Q: What are the starting molecules, and how do they sit together?

A: The target is a thioredoxin-dependent peroxiredoxin from Verrucomicrobiota: MPTKVKSLALLSVLVFGAMTSSKAVPNDPRNVNPVEVGSTLPVVNLTNESGKPVSLREALGGGKAVIIFYRGSWCPYCTKHLSAVGQHEDKILNQGYKIIALSPDKPAVIEDYAKEADLNYELYSDSEMAAATAFGLTFKLDEATLAKLDSYDIDIEAASGKKHHLLPVPAVFISDEEGRITFRYYNPDYKKRLSPEELLGAIE

The binder is a nanobody, numbered sequentially along its chain: QVQLVESGGGLVQPGRSLRLSCAASGYTVRVDMNAWYRQAPGKQRELVASIIISSLIKYADSVKGRFTISRDNGKNTVYLQMNSLKPEDTAVYYCNVGGGEYWGQGTQVTVSS

Predicted complex (target, then binder):
């Protein structure tokens, strides 16, 4: 007798593929999507002043931290902010926080910048934008902004050693001993910065 | 109030040297975009050299190897050392700080026999 052939229902396995969600880098700093308070710090590598790779976790020393993203040594608003934080460094350290600052600047540039701006806390290179992208801060400069930087004779490719034309939105994150983000500040307007008083209030 | 006082210009023979100075007051030049521009008669103003920090210095191709920009943060002063001067270097030289925000009055450099 003929066997009944049951139609094999194709089970569509919805593979949530996955996958590496390649986050599109916005062309507008207002469209960044920074990591939220309560998130765990991303697992990323930085480069120190000597050009040696260092993980973010190692750079922070396994404790509480203040993490500053800035545009680069060529940015006067960045230098003013980093210097103002540096003037309060003893208070921040006495509360048990380590301070690091990250930018796209290449290792040789951050070495000279730390010395010449008289900054005592550690600066790290994020030339590949791995940390800024993992924190959701990376944007691509548009042609108008590139032309404006060029009109000031600012060479961001020389500063980063890269041709990507990417910057972080300036930001400050605070993390606890467990690597959990407890505070964030960012502003797409690169002229606006978290004041030292606001920073101190956030760590107390 | 920001003031930039340029000095060190003058008339020199080809092959000689001059050192321009730009003393700033009311503005801090440390780790800032400081630049020298020049403008020859009938030509557009052009960048000669710029400095942010020692590893971020830019020169016009026409002056590379002959001119050196430098800064003394203690004196809040920017310098341009101009060696092996040529008649083509004849121009008014302008100091600029703050990434284009503040300009000096200019100092004349004339290179002729």
């Amino acid at each position: 007798m003929p066997t009944k052939v049951k139609s094999l229902a194709l089970l569509s396995v919805l593979v949530f593929g996955a996958m590496t969600s390649s986050k599109a880098v916005p062309n507008d700093p207002r469209n960044v999507n920074p990591v939220e308070v309560g998130s765990t710090l991303p697992v990323v590598n930085l480069t120190n002043e000597s050009g040696k790779p260092v993980s973010l976790r190692e750079a922070l020393g396994g404790g509480k931290a203040v993490i500053i993203f800035y545009r680069g040594s060529w940015c006067p608003y960045c230098t003013k902010h980093l210097s103002a934080v540096g003037q309060h460094e003893d208070k921040i350290l006495n509360q048990g926080y380590k301070i690091i600052a990250l930018s796209p600047d290449k290792p040789a540039v951050i070495e000279d910048y730390a010395k010449e701006a008289d900054l005592n806390y550690e600066l790290y290179s994020d030339s590949e934008m791995a940390a800024a992208t993992a924190f959701g801060l990376t944007f691509k400069l548009d042609e108008a902004t590139l032309a404006k930087l060029d009109s000031y004779d600012i060479d961001i490719e020389a500063a980063s050693g890269k041709k990507h034309h990417l910057l972080p939105v300036p930001a400050v994150f605070i993390s606890d001993e467990e690597g959990r983000i407890t505070f964030r500040y960012y502003n797409p307007d690169y002229k606006k910065r978290l004041s030292p008083e606001e920073l101190l209030g956030a760590i107390e | 109030q920001v003031q930039l006082v340029e000095s060190g210009g003058g008339l020199v023979q080809p092959g000689r040297s001059l050192r321009l100075s730009c003393a700033a007051s009311g503005y801090t030049v440390r780790v800032d975009m400081n630049a020298w521009y020049r403008q020859a008669p009938g030509k557009q103003r052009e960048l000669v050299a710029s400095i942010i920090i020692s590893s971020l210095i830019k020169y016009a191709d026409s002056v590379k190897g002959r001119f050196t920009i430098s800064r003394d943060n203690g004196k809040n002063t920017v310098y341009l050392q101009m060696n092996s001067l040529k008649p083509e270097d004849t121009a008014v030289y302008y100091c600029n700080v703050g990434g284009g925000e503040y300009w000096g009055q200019g100092t004349q450099v004339t290179v002729s026999s």

Its CDR1 and CDR2 lie against the target helix spanning Val109 to Ala117, while framework residues Tyr37 and Leu47 meet the target's Asp153. All structures and binding outcomes here are computed from a model of the interface, not measured.

Q: The first trial is Val31His in CDR1. What does the valine touch?

A: The target's Thr79, Tyr113, Glu116 and Ala117. The variant scores far below the starting design, which remains the reference, the best design so far. No reliable placement emerges; a polar ring may suit this partly nonpolar patch poorly.

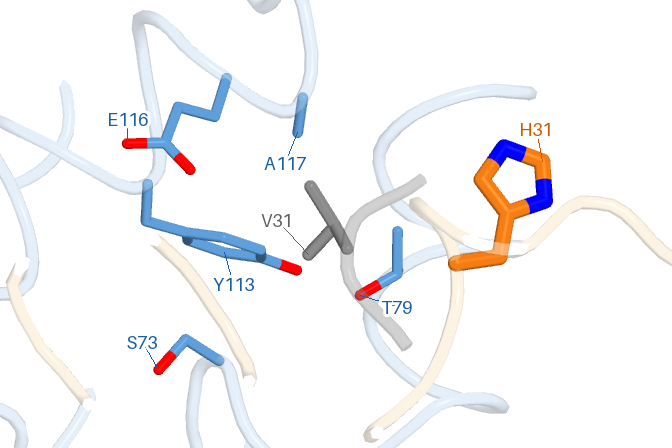
Val31His overlaid on the earlier pose near Thr79, Tyr113, Glu116 and Ala117, with the old side chain gray, the new orange and target residues blue. In every panel, a dashed line is a polar contact in that particular model; only those that persist from model to model count as bonds in the text.

Q: What about Val31Trp together with Arg30Lys?

A: Besides the valine's contacts, this involves Arg30's hydrogen bond to the target's Glu116 backbone. The pair is predicted to be deleterious. Lys30 forms a salt bridge with Asp118, and Trp31 leaves the helix for Thr79 and Lys80. Bulk may shift the binder, though neither edit is isolated.

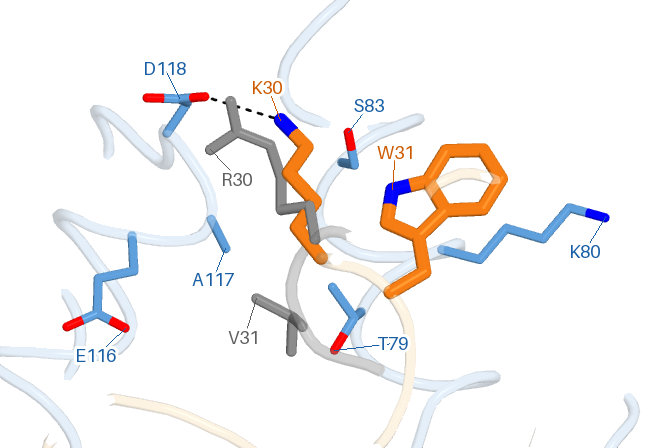
Arg30Lys and Val31Trp near Thr79, Lys80, Glu116 and Asp118, with the old binder overlaid on the new pose.

Q: How does Leu56Tyr in CDR2 fare?

A: Leucine nestles against the target's Val109, Ala158 and Ala159. With tyrosine, a much weaker binder is expected. Its position cannot be modelled with confidence, perhaps because this small nonpolar site accommodates the ring and hydroxyl badly.

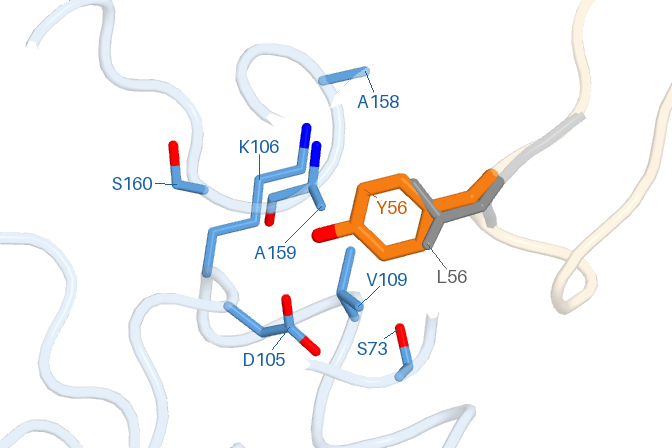
Leu56Tyr overlaid on the earlier pose beside Val109, Ala158 and Ala159.

Q: And Gly99Ala in CDR3?

A: Glycine only grazes the target's Tyr152. The edit is predicted to be neutral and is not kept. The methyl group rests on Tyr152, but the binder's Met33 loses Ile154, so the changes may cancel.

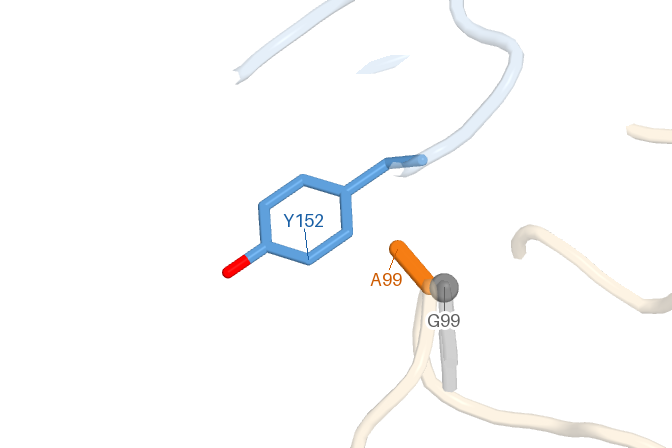
Gly99Ala beside Tyr152.

Q: What happens with Asp32Gln in CDR1?

A: Aspartate makes glancing contact with the target's Pro76. The variant scores above the reference and replaces it. Glutamine merely brushes Pro76 and Thr79, so contacts explain little. Removing a negative charge near an acidic target surface may help.

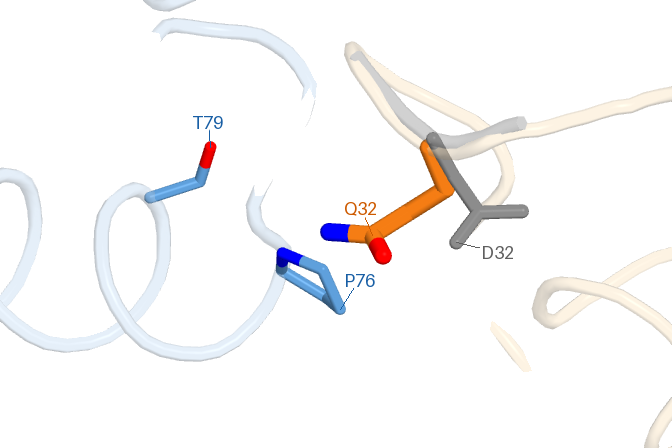
Asp32Gln near Pro76 and Thr79.

Q: Suppose Val31Ser is combined with Ile52Thr?

A: Val31 now lies against the target's Tyr113, Glu116 and Ala117, and Ile52 in CDR2 against Trp74. The combination is predicted to be strongly deleterious, and yields no dependable pose. Both edits put hydroxyls at nonpolar contacts, a plausible cost that cannot be assigned to either alone.

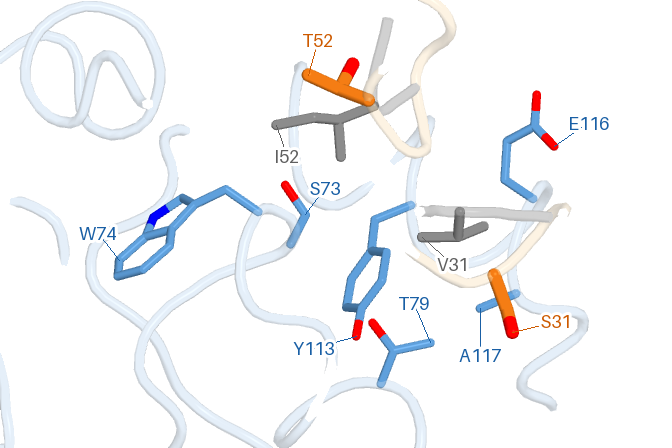
Val31Ser and Ile52Thr near Trp74, Tyr113, Glu116 and Ala117.

Q: What does Ile52Val do by itself?

A: It shortens the side chain touching the target's Trp74, and the result is expected to be a weaker binder. Valine still reaches Trp74, while the binder's Met33 loses Asp153. Isoleucine's extra carbon probably gives a closer fit against the indole ring.

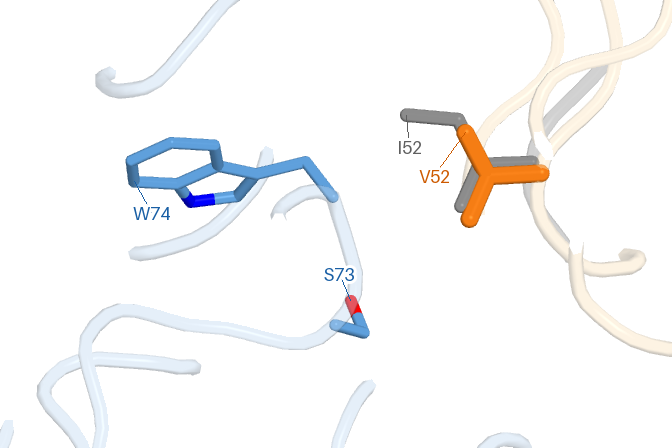
Ile52Val near Ser73 and Trp74.

Q: How about Gly99Tyr?

A: This glycine still just skims the target's Tyr152. Tyrosine is predicted to be beneficial and joins Gln32 in the reference. It hydrogen-bonds to the Trp74 backbone and presses against Pro76, Tyr152 and Ile154. The ring appears to bridge two stretches of the target, which alanine is too short to do.

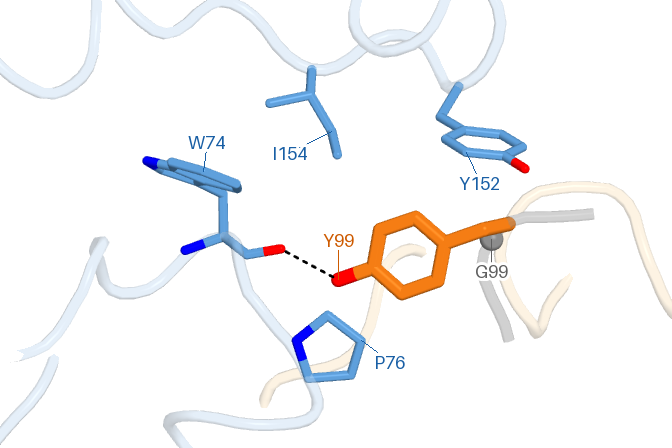
Gly99Tyr among Trp74, Pro76, Tyr152 and Ile154.

Q: What comes of Met33Pro with Gly100Lys?

A: Met33 in CDR1 touches the target's Asp153 and Ile154, while Gly100 in CDR3 has no consistent partner. The pair scores above the reference, and both are carried forward. Pro33 sits against Pro76. Lys100 hydrogen-bonds to the Ser151 backbone, lies along Tyr152 and forms a salt bridge with Asp153. The binder's Tyr99 also gains side-chain contact with Trp74, although its Arg71 loses a salt bridge to Glu116. Charge pairing and closer packing could both contribute; their shares are unknown.

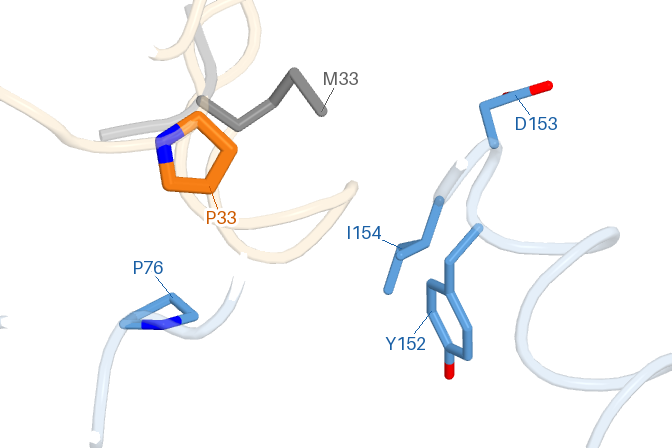
Met33Pro near Pro76, Tyr152, Asp153 and Ile154.

Q: Where does Val31Ala come out?

A: In this reference, valine contacts the target's Thr79, Tyr113, Glu116 and Ala117. Alanine scores about level, so valine stays. Ala31 retains only Ala117, but the binder's Arg30 also meets that residue, and Gln32 hydrogen-bonds to the Pro76 backbone. Neighbors seem able to compensate for a smaller nonpolar side chain.

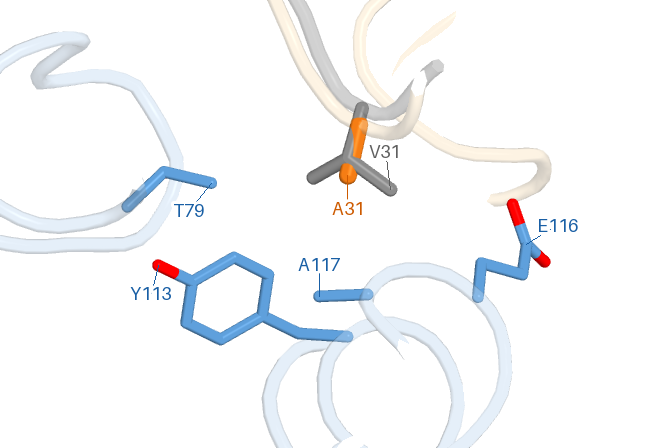
Val31Ala beside Thr79, Tyr113, Glu116 and Ala117.

Q: And Leu56Phe?

A: Leucine still occupies the site formed by the target's Val109, Ala158 and Ala159. Phenylalanine scores below the reference. It loses Ala158, the binder's Ile53 loses Val109, and Tyr37 and Leu47 lose Asp153. Even without a hydroxyl, a ring seems to nudge the binder out of position.

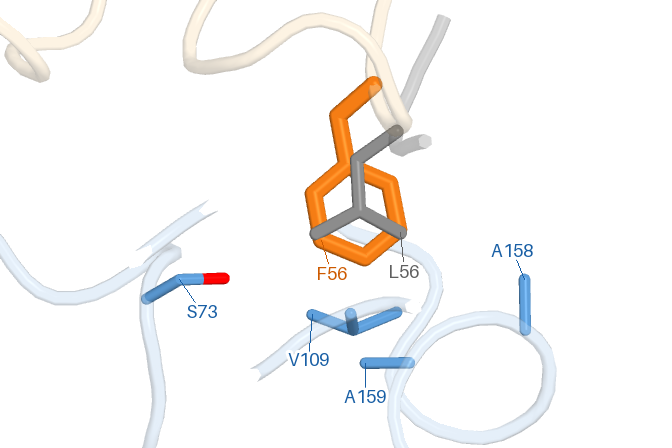
Leu56Phe beside Val109, Ala158 and Ala159.

Q: What is the prediction for Ser54Asn in CDR2?

A: Serine hydrogen-bonds to the target's Glu116 through both backbone and side chain. The edit is predicted to be deleterious. Asparagine keeps both bonds, and the binder's Arg71 regains Glu116, but Lys100 loses its salt bridge to Asp153. That distant loss may matter, though local contacts offer no explanation.

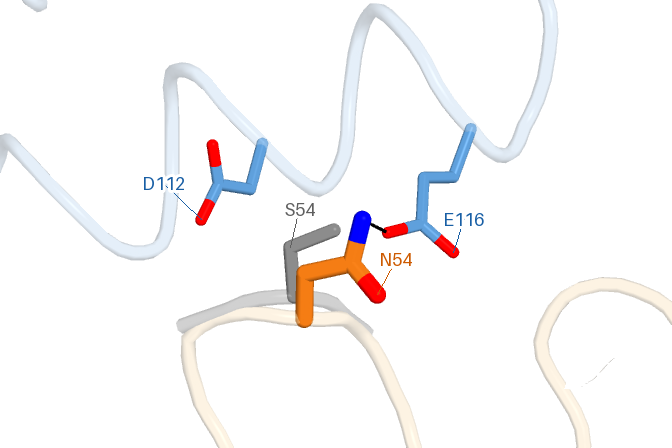
Ser54Asn near Asp112 and Glu116.

Q: How do Ile53Thr and Ser55Gly fare together?

A: Ile53 covers the target's Val109, Asp112, Tyr113 and Glu116; Ser55 touches Val109 and makes two hydrogen bonds to Asp112. A far weaker binder is expected. Thr53 shifts to Tyr113 and Ala117, Gly55 holds no lasting contact, and the binder's Val31 leaves the helix. Losing both nonpolar surface and hydrogen bonds probably lets CDR2 slide, but the two effects cannot be separated.

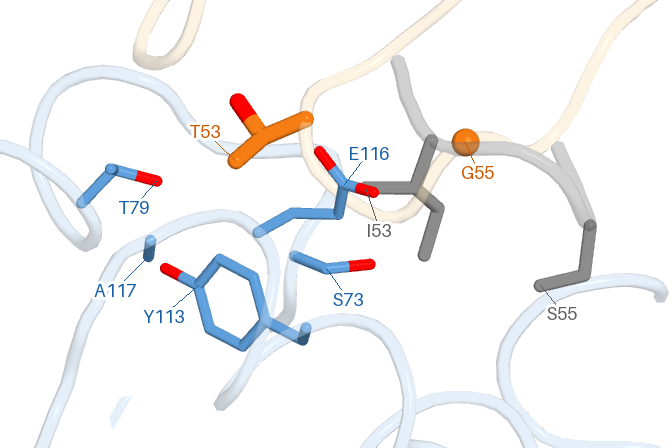
Ile53Thr and Ser55Gly near Tyr113, Glu116 and Ala117, with the old binder overlaid on the new pose.

Q: What about Tyr99His?

A: Tyrosine hydrogen-bonds to the target's Trp74 backbone and lies against Trp74, Pro76, Tyr152 and Ile154. Histidine scores far below it. The hydrogen bond survives, but packing with Trp74 disappears, as does the salt bridge from the binder's Lys100 to Asp153. A smaller, more polar ring probably fills this space less well.

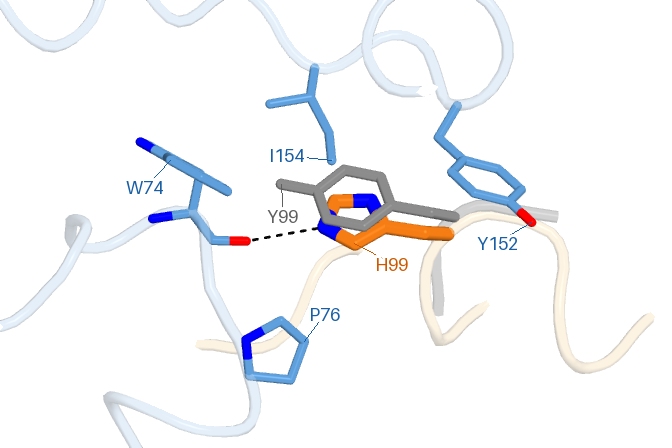
Tyr99His among Trp74, Pro76, Tyr152 and Ile154.

Q: And Leu56Arg?

A: This replaces leucine's nonpolar contact with the target's Val109, Ala158 and Ala159, and is predicted to be strongly deleterious. Arginine only brushes Ser73, Val109 and Ala159. The binder's Tyr37 and Leu47 lose Asp153, although Lys58 pairs with it. Like the rings, a long charged chain seems a poor match for this compact site.

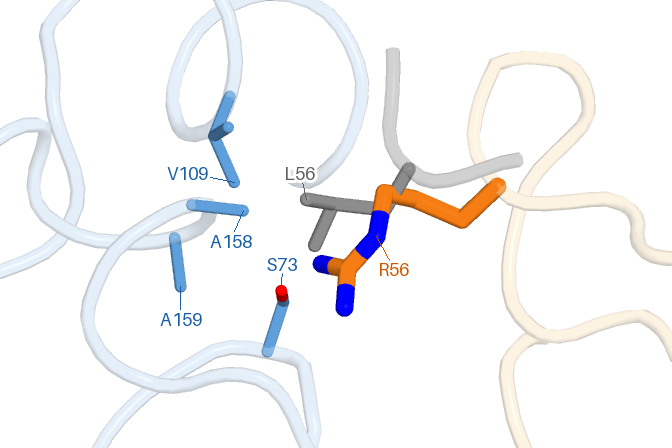
Leu56Arg near Ser73, Val109, Ala158 and Ala159.

Q: Which design is best overall?

A: The one carrying Asp32Gln, Met33Pro, Gly99Tyr and Gly100Lys, which scores far above the start and has a confidently predicted interface: QVQLVESGGGLVQPGRSLRLSCAASGYTVRVQPNAWYRQAPGKQRELVASIIISSLIKYADSVKGRFTISRDNGKNTVYLQMNSLKPEDTAVYYCNVGYKEYWGQGTQVTVSS

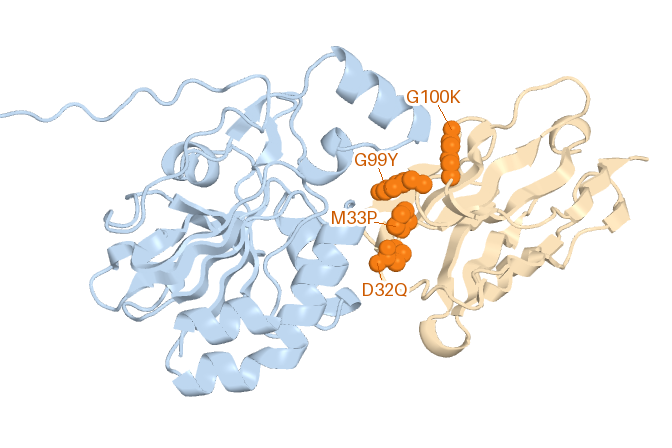
The whole final complex, with the target pale blue, the binder pale orange and the changed side chains as orange spheres.

Q: What does this target want from a binder?

A: In CDR2, the predictions favor aliphatic side chains: Ile52 against the target's Trp74, Ile53 along the helix, and Leu56 against Val109, Ala158 and Ala159. Between them, small polar Ser54 and Ser55 bond to Glu116 and Asp112. In CDR1, they favor valine or alanine at 31 and glutamine over aspartate at 32. In CDR3, they favor Tyr99 bridging Trp74 and Tyr152, and Lys100, tested only alongside Pro33, reaching Asp153, which the binder's Tyr37 and Leu47 also hold.

They disfavor rings or arginine at 56, histidine at 31 or 99, valine at 52, asparagine at 54, and trimming 53 and 55 together.